# Minibinder variants against a Nocardia phosphopantetheine-binding protein

The target was a phosphopantetheine-binding protein from Nocardia, or possibly one domain of it.

Target sequence: MSLRPPGRPPTLDEVRATLAAVLQREPEQIPENADLLDLGLDSLGMLRVINLWRRAGIRMALEDFTAEPTLAAWARHTRTSTDGPAHELETRTP

Starting binder sequence: PPPVPLTEWDRRNVDEFARLYLALGGDAARRRLYRRFLRGFRREFPRSSGSRFSPETRRVLAAV

In silico complex, binder last:
């Protein structure tokens, strides 16, 4: 429907809300370190999360997400893939 | 609302999972995890999309 602005990483709360919707749970029912597969995350749910983050401009290393399928790890990876240090003066030419 | 169709993005993600699975080598735990996801993709998408995956991905999906 609407386009997401590129380069905005999801917050922890946004990641939690996405997983809550996919898992059909309340957001507070998702412990940060629980194995999401044990909570019921299936293959289609995984694709929904991946596509959401790709649309937000988040670089993804599928190896990293599948190695540690937890809320805390995914929030950390989405931050580090789009979160950068303060930029020096940026110059653009037409 | 209708079921979610197989998008081009879903197809590309499944191809990437298959490629990573083939590259894993002898890590049995990670290979088992990727098989779990690939079997799920086989269940969800071959019914609705037929032969839209690459030949390599179709071989992987058949083997898992």
């Amino acid at each position: 429907m609407s386009l997401r602005p590129p380069g905005r990483p999801p917050t922890l709360d946004e990641v939690r809300a996405t997983l809550a919707a996919v898992l059909q749970r309340e957001p507070e029912q998702i412990p940060e370190n629980a194995d999401l597969l044990d909570l019921g995350l299936d293959s289609l749910g995984m694709l929904r999360v991946i596509n959401l983050w790709r649309r937000a401009g988040i670089r993804m290393a599928l190896e990293d997400f599948t190695a540690e399928p937890t809320l805390a790890a995914w929030a950390r990876h989405t931050r580090t893939s789009t979160d950068g240090p303060a930029h020096e003066l940026e110059t653009r030419t037409p | 609302p209708p079921p979610v169709p197989l998008t081009e993005w879903d197809r590309r993600n499944v191809d990437e999972f298959a490629r990573l699975y083939l590259a894993l080598g002898g890590d049995a735990a990670r290979r088992r995890l990727y098989r779990r996801f690939l079997r799920g993709f086989r269940r969800e998408f071959p019914r609705s999309s037929g032969s839209r995956f690459s030949p390599e991905t179709r071989r992987v999906l058949a083997a898992v």

However plausible, the structures and binding effects described here were computed, not measured.

## 1. Phe37Leu/Gly50His

The Phe37Leu/Gly50His mutant's predicted affinity for the target increased greatly. In the binder's second helix, Phe37 had rested against target Leu37, Ser43 and Met46. The smaller leucine retained the Ser43 and Met46 contacts, including a backbone hydrogen bond to Ser43, while binder Phe45 gained contact with target Leu44. Position 50 had no lasting target contact before or after, so a better fit at 37 seemed the likelier cause, though it was not isolated. This mutant became the parent sequence.

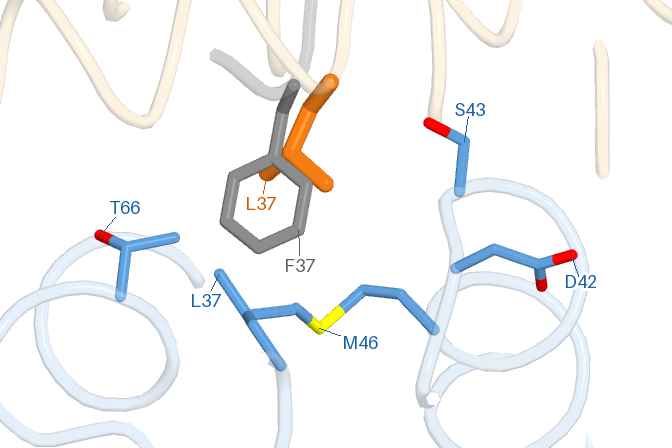
Phe37Leu, with the old side chain gray, the new one orange, and target residues including Leu37, Ser43 and Met46 blue. Throughout, dashed lines are the polar contacts of just the one model drawn; the discussion ignores those that don't recur across predictions.

## 2. Glu16Met/Leu37Phe

With Glu16Met/Leu37Phe in place, the binder was predicted to bind less well. Methionine at 16, in the first helix, still touched target Leu62 and reached Thr91, but gave up glutamate's salt bridge to Arg54. The restored phenylalanine added contacts with target Leu37 and Asp42, so touching more residues did not ensure a benefit. The parent sequence was kept.

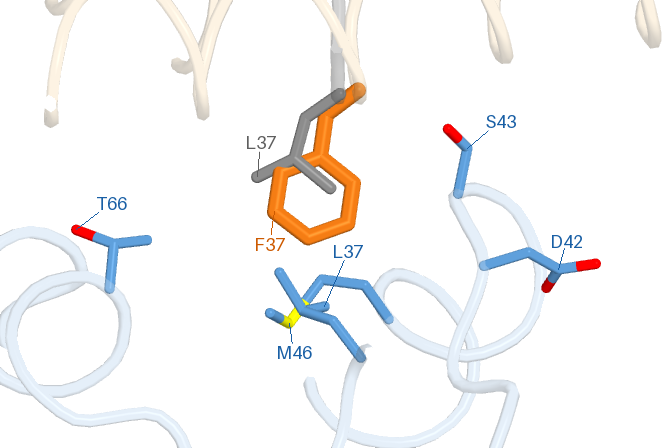
Leu37Phe beside target Leu37, Asp42, Ser43 and Met46.

## 3. Glu16Phe

Under Glu16Phe, computed affinity went down sharply. Binder Glu16 had paired with target Arg54 and lain against Leu62. The mutant could not be placed reliably on the target, leaving its contacts unknown; a rigid aromatic ring may have suited this partly charged site poorly.

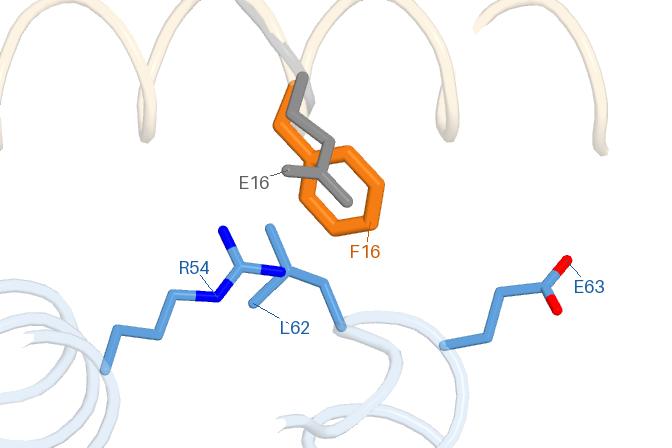
Glu16Phe overlaid on the parent's pose, with target Arg54, Leu62 and Glu63.

## 4. Asp10Leu/Asn13His

The Asp10Leu/Asn13His mutant was expected to show far weaker binding than the parent sequence. In the binder's first helix, Asp10 had grazed target Leu47 and Asn51, while Asn13 contacted Leu47 and hydrogen-bonded to Arg54. No trustworthy bound arrangement emerged. Small polar side chains probably suited this patch, but the effects of the replacements could not be separated.

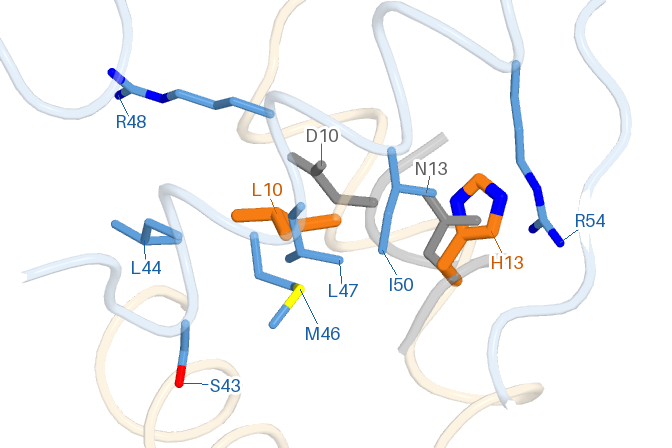
Asp10Leu and Asn13His superimposed on the parent's pose, near target Leu47, Ile50 and Arg54.

## 5. Glu16Tyr/Leu33Thr

The Glu16Tyr/Leu33Thr mutant's modelled affinity decreased greatly. Tyrosine kept the contact with target Leu62 but not the Arg54 salt bridge. In the second helix, the shorter, polar threonine only skimmed target Leu37 and Thr66, which leucine had covered. Binder Asn13 also lost its hydrogen bond to target Arg54, and binder Glu44 approached the like-charged target Asp42. Any of these changes could have contributed.

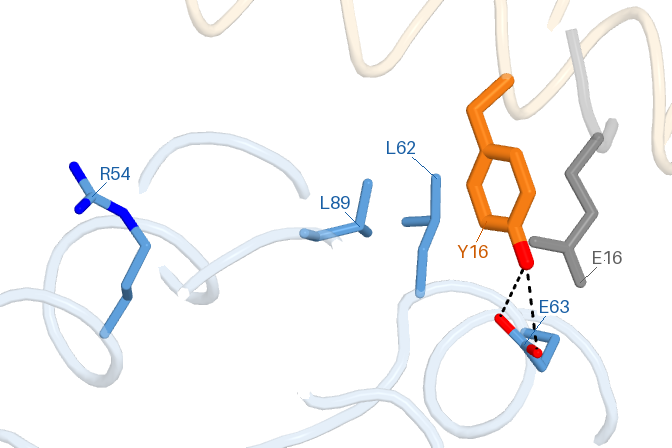
Glu16Tyr with target Arg54, Leu62 and Glu63.

## 6. Arg30Leu/Tyr34Gln

With Arg30Leu/Tyr34Gln in its second helix, the binder was predicted to bind much worse. Arg30 had hydrogen-bonded to the backbone of target Glu63 and touched Ala67; leucine met Thr66 instead. Binder Tyr34 had offered target Thr66 both packing and a hydrogen bond, whereas glutamine held no persistent contact. Losing these polar links and the ring's surface probably explained the decline.

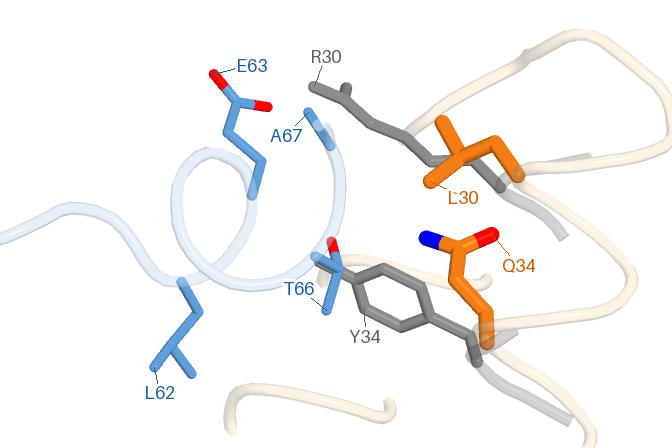
Arg30Leu and Tyr34Gln opposite target Glu63, Thr66 and Ala67.

## 7. Trp9Glu

Under Trp9Glu, predicted affinity went up. The first-helix tryptophan had leaned on target Arg54 and Arg55. Glutamate instead contacted target Asn51 and formed a salt bridge with Arg55, suggesting that this basic patch preferred a complementary charge to aromatic bulk. Binder Glu16 lost its salt bridge to target Arg54, so that pairing appeared dispensable. The mutant became the parent sequence.

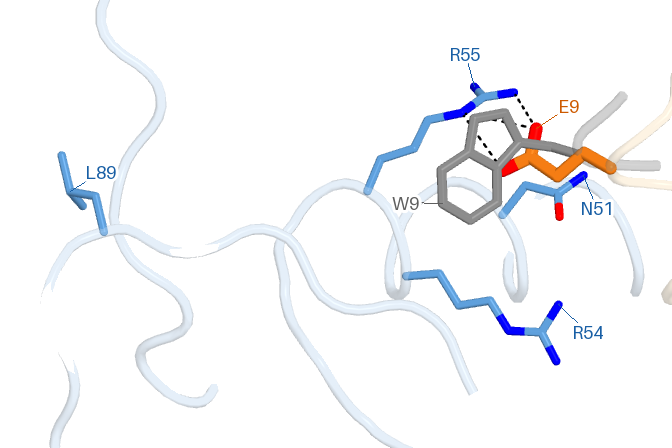
Trp9Glu beside target Asn51, Arg54 and Arg55.

## 8. Leu33Val/Leu37Lys

The Leu33Val/Leu37Lys mutant was expected to bind far more weakly than the parent sequence. Valine still reached target Thr66, but both it and binder Arg36 lost hold of target Leu37. Lysine preserved the contacts with target Ser43 and Met46 and added a hydrogen bond to the Leu41 backbone. That bond presumably could not offset the thinner packing and the cost of placing a charge beside methionine.

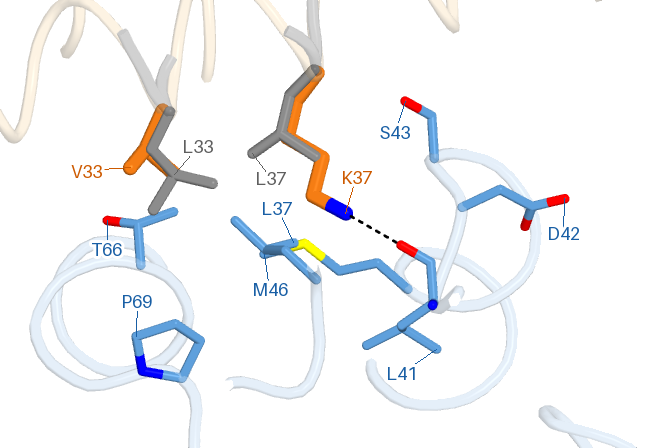
Leu33Val and Leu37Lys among target Leu37, Leu41, Ser43, Met46 and Thr66.

## 9. Pro3Arg/Arg31Lys

The Pro3Arg/Arg31Lys mutant's computed affinity was roughly maintained. Neither binder position 3, in the N-terminal loop, nor 31, in the second helix, engaged the target consistently before or after, in keeping with the neutral result. The replacements were not carried forward.

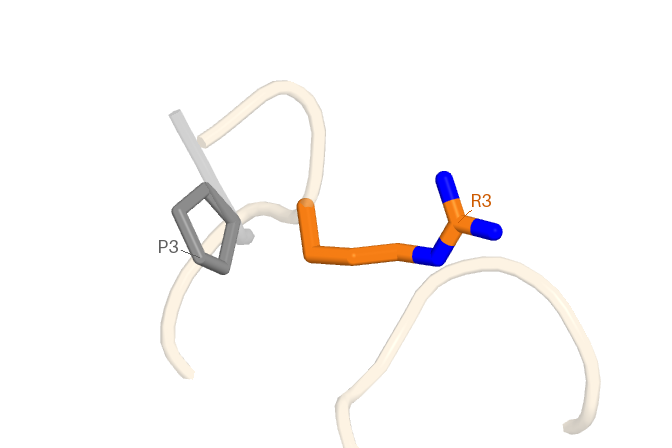
Pro3Arg, with no target residue near enough to be drawn.

## 10. Leu20Tyr/Arg36His

With Leu20Tyr/Arg36His in place, the binder was modelled as binding worse. Leu20, in the first helix, had spanned target Leu62 and Glu63, while tyrosine met only Glu63. Binder Arg36 had lain against target Leu37 and hydrogen-bonded to its backbone; the shorter histidine merely brushed Ser43. Salt bridges gained from binder Glu16 to target Arg54 and from binder Arg30 to target Glu63 apparently did not compensate.

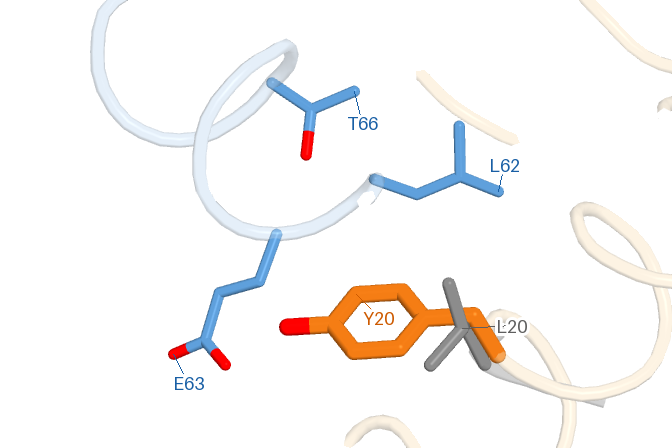
Leu20Tyr near target Leu62, Glu63 and Thr66.

## 11. Leu37Ile/Phe45Glu

Under Leu37Ile/Phe45Glu, predicted affinity fell steeply. Isoleucine kept the target Met46 contact and the backbone hydrogen bond to Ser43, but shifted its packing from Ser43 to target Leu37. Phe45, in a binder loop, had covered target Leu44 and Leu47, whereas glutamate scarcely reached Leu44. Putting a charge by these leucines was a likely penalty, although the branched isoleucine may also have mattered. New contacts with target Arg48 did not rescue the mutant.

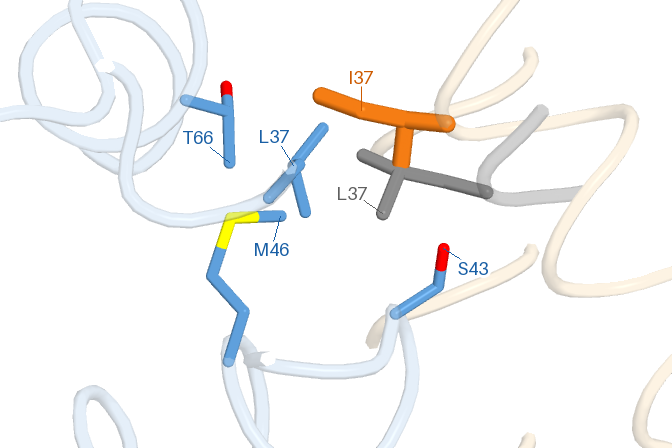
Leu37Ile against target Leu37, Ser43 and Met46.

## 12. Phe17Tyr/Glu44Ala

The Phe17Tyr/Glu44Ala mutant was expected to show stronger binding than the parent sequence. In the first helix, tyrosine preserved the ring's contacts with target Ile50 and Leu62, reached Thr66 and added a hydrogen bond to the Leu62 backbone. In the second, alanine touched target Leu44 as glutamate had, but without a charge. The new bond, the more hydrophobic neighbour for Leu44, or both could have helped. Both replacements entered the parent sequence.

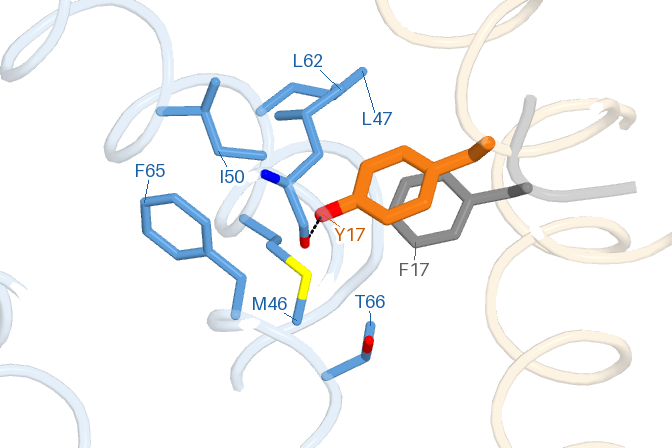
Phe17Tyr among target Ile50, Leu62, Phe65 and Thr66.

## 13. Glu9Ser/Gly40Tyr

The Glu9Ser/Gly40Tyr mutant's predicted affinity decreased greatly, and its placement on the target was too uncertain to assign contacts. Serine lacked the charge with which binder Glu9 had paired with target Arg55. Gly40, in the binder's second helix, had just touched target Ser43, so a bulky ring there may have crowded the interface.

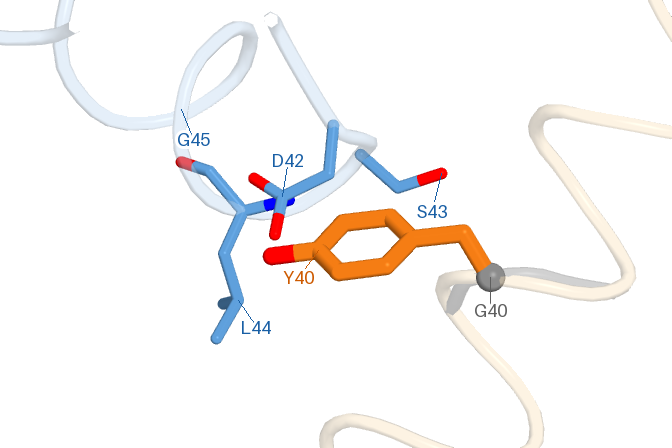
Gly40Tyr overlaid on the parent's pose, by target Asp42, Ser43, Leu44 and Gly45.

## 14. Leu37Gln

With Leu37Gln alone, the binder was predicted to bind much worse. Glutamine stayed against target Met46 and kept the backbone bond to Ser43, but traded packing on that serine for a further hydrogen bond. Elsewhere, binder Tyr17 lost its bond to the target Leu62 backbone, and binder Leu20 parted from target Glu63. This suggested that nonpolar fit mattered more at position 37 than added hydrogen bonding.

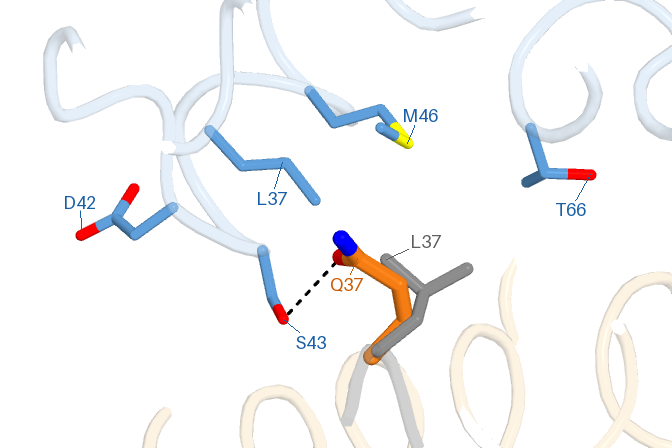
Leu37Gln beside target Leu37, Ser43 and Met46.

## 15. Asp10Val/Glu16Gln

Under Asp10Val/Glu16Gln, modelled affinity dropped sharply. Binder Asp10 had contacted target Leu47 and hydrogen-bonded to Asn51; valine hardly touched either. Glutamine at 16 retained the contact with target Leu62, while binder Asn13 lost its hydrogen bond to target Arg54. A disrupted polar network, perhaps compounded by less negative charge near the target's arginines, offered a reasonable explanation.

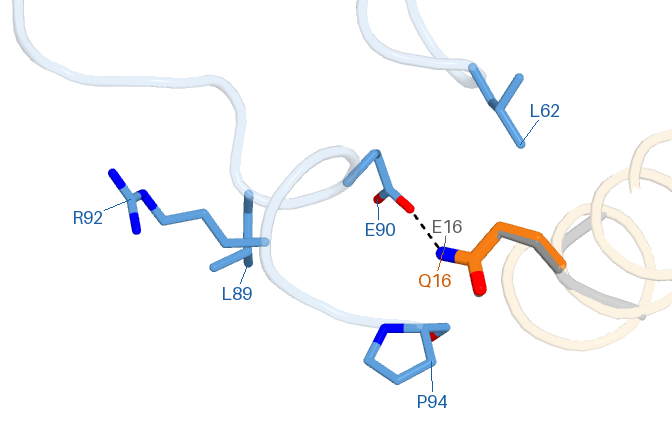
Glu16Gln with target Leu62, Leu89, Glu90 and Arg92.

## 16. Phe41Thr

The Phe41Thr mutant was expected to bind far more weakly than the parent sequence. The second-helix phenylalanine had bridged target Ser43 and Leu47, but threonine made only glancing contact with Ser43. Binder Tyr17 picked up target Leu47 and lost its bond to the Leu62 backbone. The large ring at 41 appeared to supply coverage that a small polar residue could not.

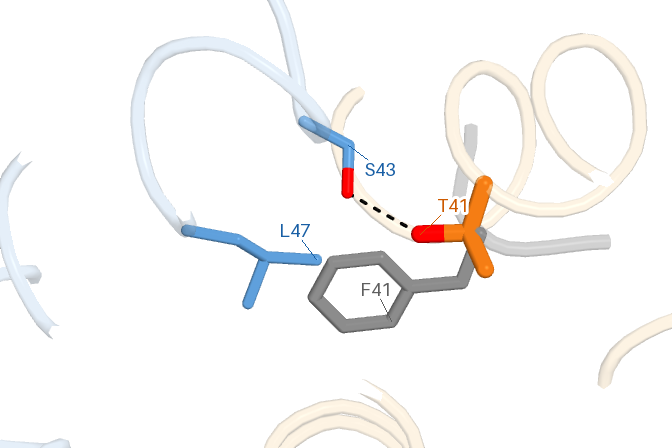
Phe41Thr opposite target Ser43 and Leu47.

## The best design and what the predictions favored

The best design came from mutant 12 and carried Trp9Glu/Phe17Tyr/Phe37Leu/Glu44Ala/Gly50His. It was predicted to bind far better than the starting design, with a confidently modelled interface.

Final sequence: PPPVPLTEEDRRNVDEYARLYLALGGDAARRRLYRRLLRGFRRAFPRSSHSRFSPETRRVLAAV

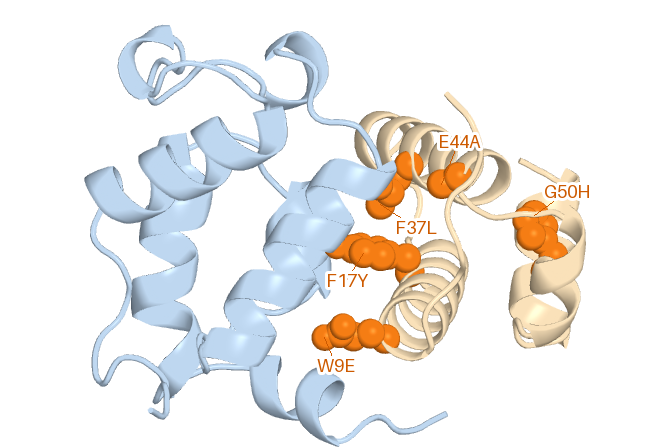
The final complex, with the target pale blue, the binder pale orange and side chains that differ from the start as orange spheres.

The predictions favored a hydrophobic centre, with binder Leu37 against target Ser43 and Met46, and binder Phe41 and Phe45 together covering target Leu44 and Leu47. Alongside it, binder Tyr17, Leu20, Leu33 and Tyr34 covered the surface around target Leu62 and Thr66, the tyrosines combining packing with hydrogen bonds. Binder Arg36 reached target Leu37.

Toward target Asn51, Arg54 and Arg55, they favored polar and acidic side chains: binder Glu9 for a salt bridge, and Asp10 and Asn13 for hydrogen bonds. Every mutant that replaced binder Glu16 also fared worse.

They disfavored polar or charged residues at binder positions 37, 41 and 45, shorter ones at 33, hydrophobic ones at 10, and aromatic rings at 16, 37 and 40. The evidence was firmest for Glu9, Glu16, Leu37 and Phe41, each tested by a single replacement; the other preferences were inferred from paired replacements.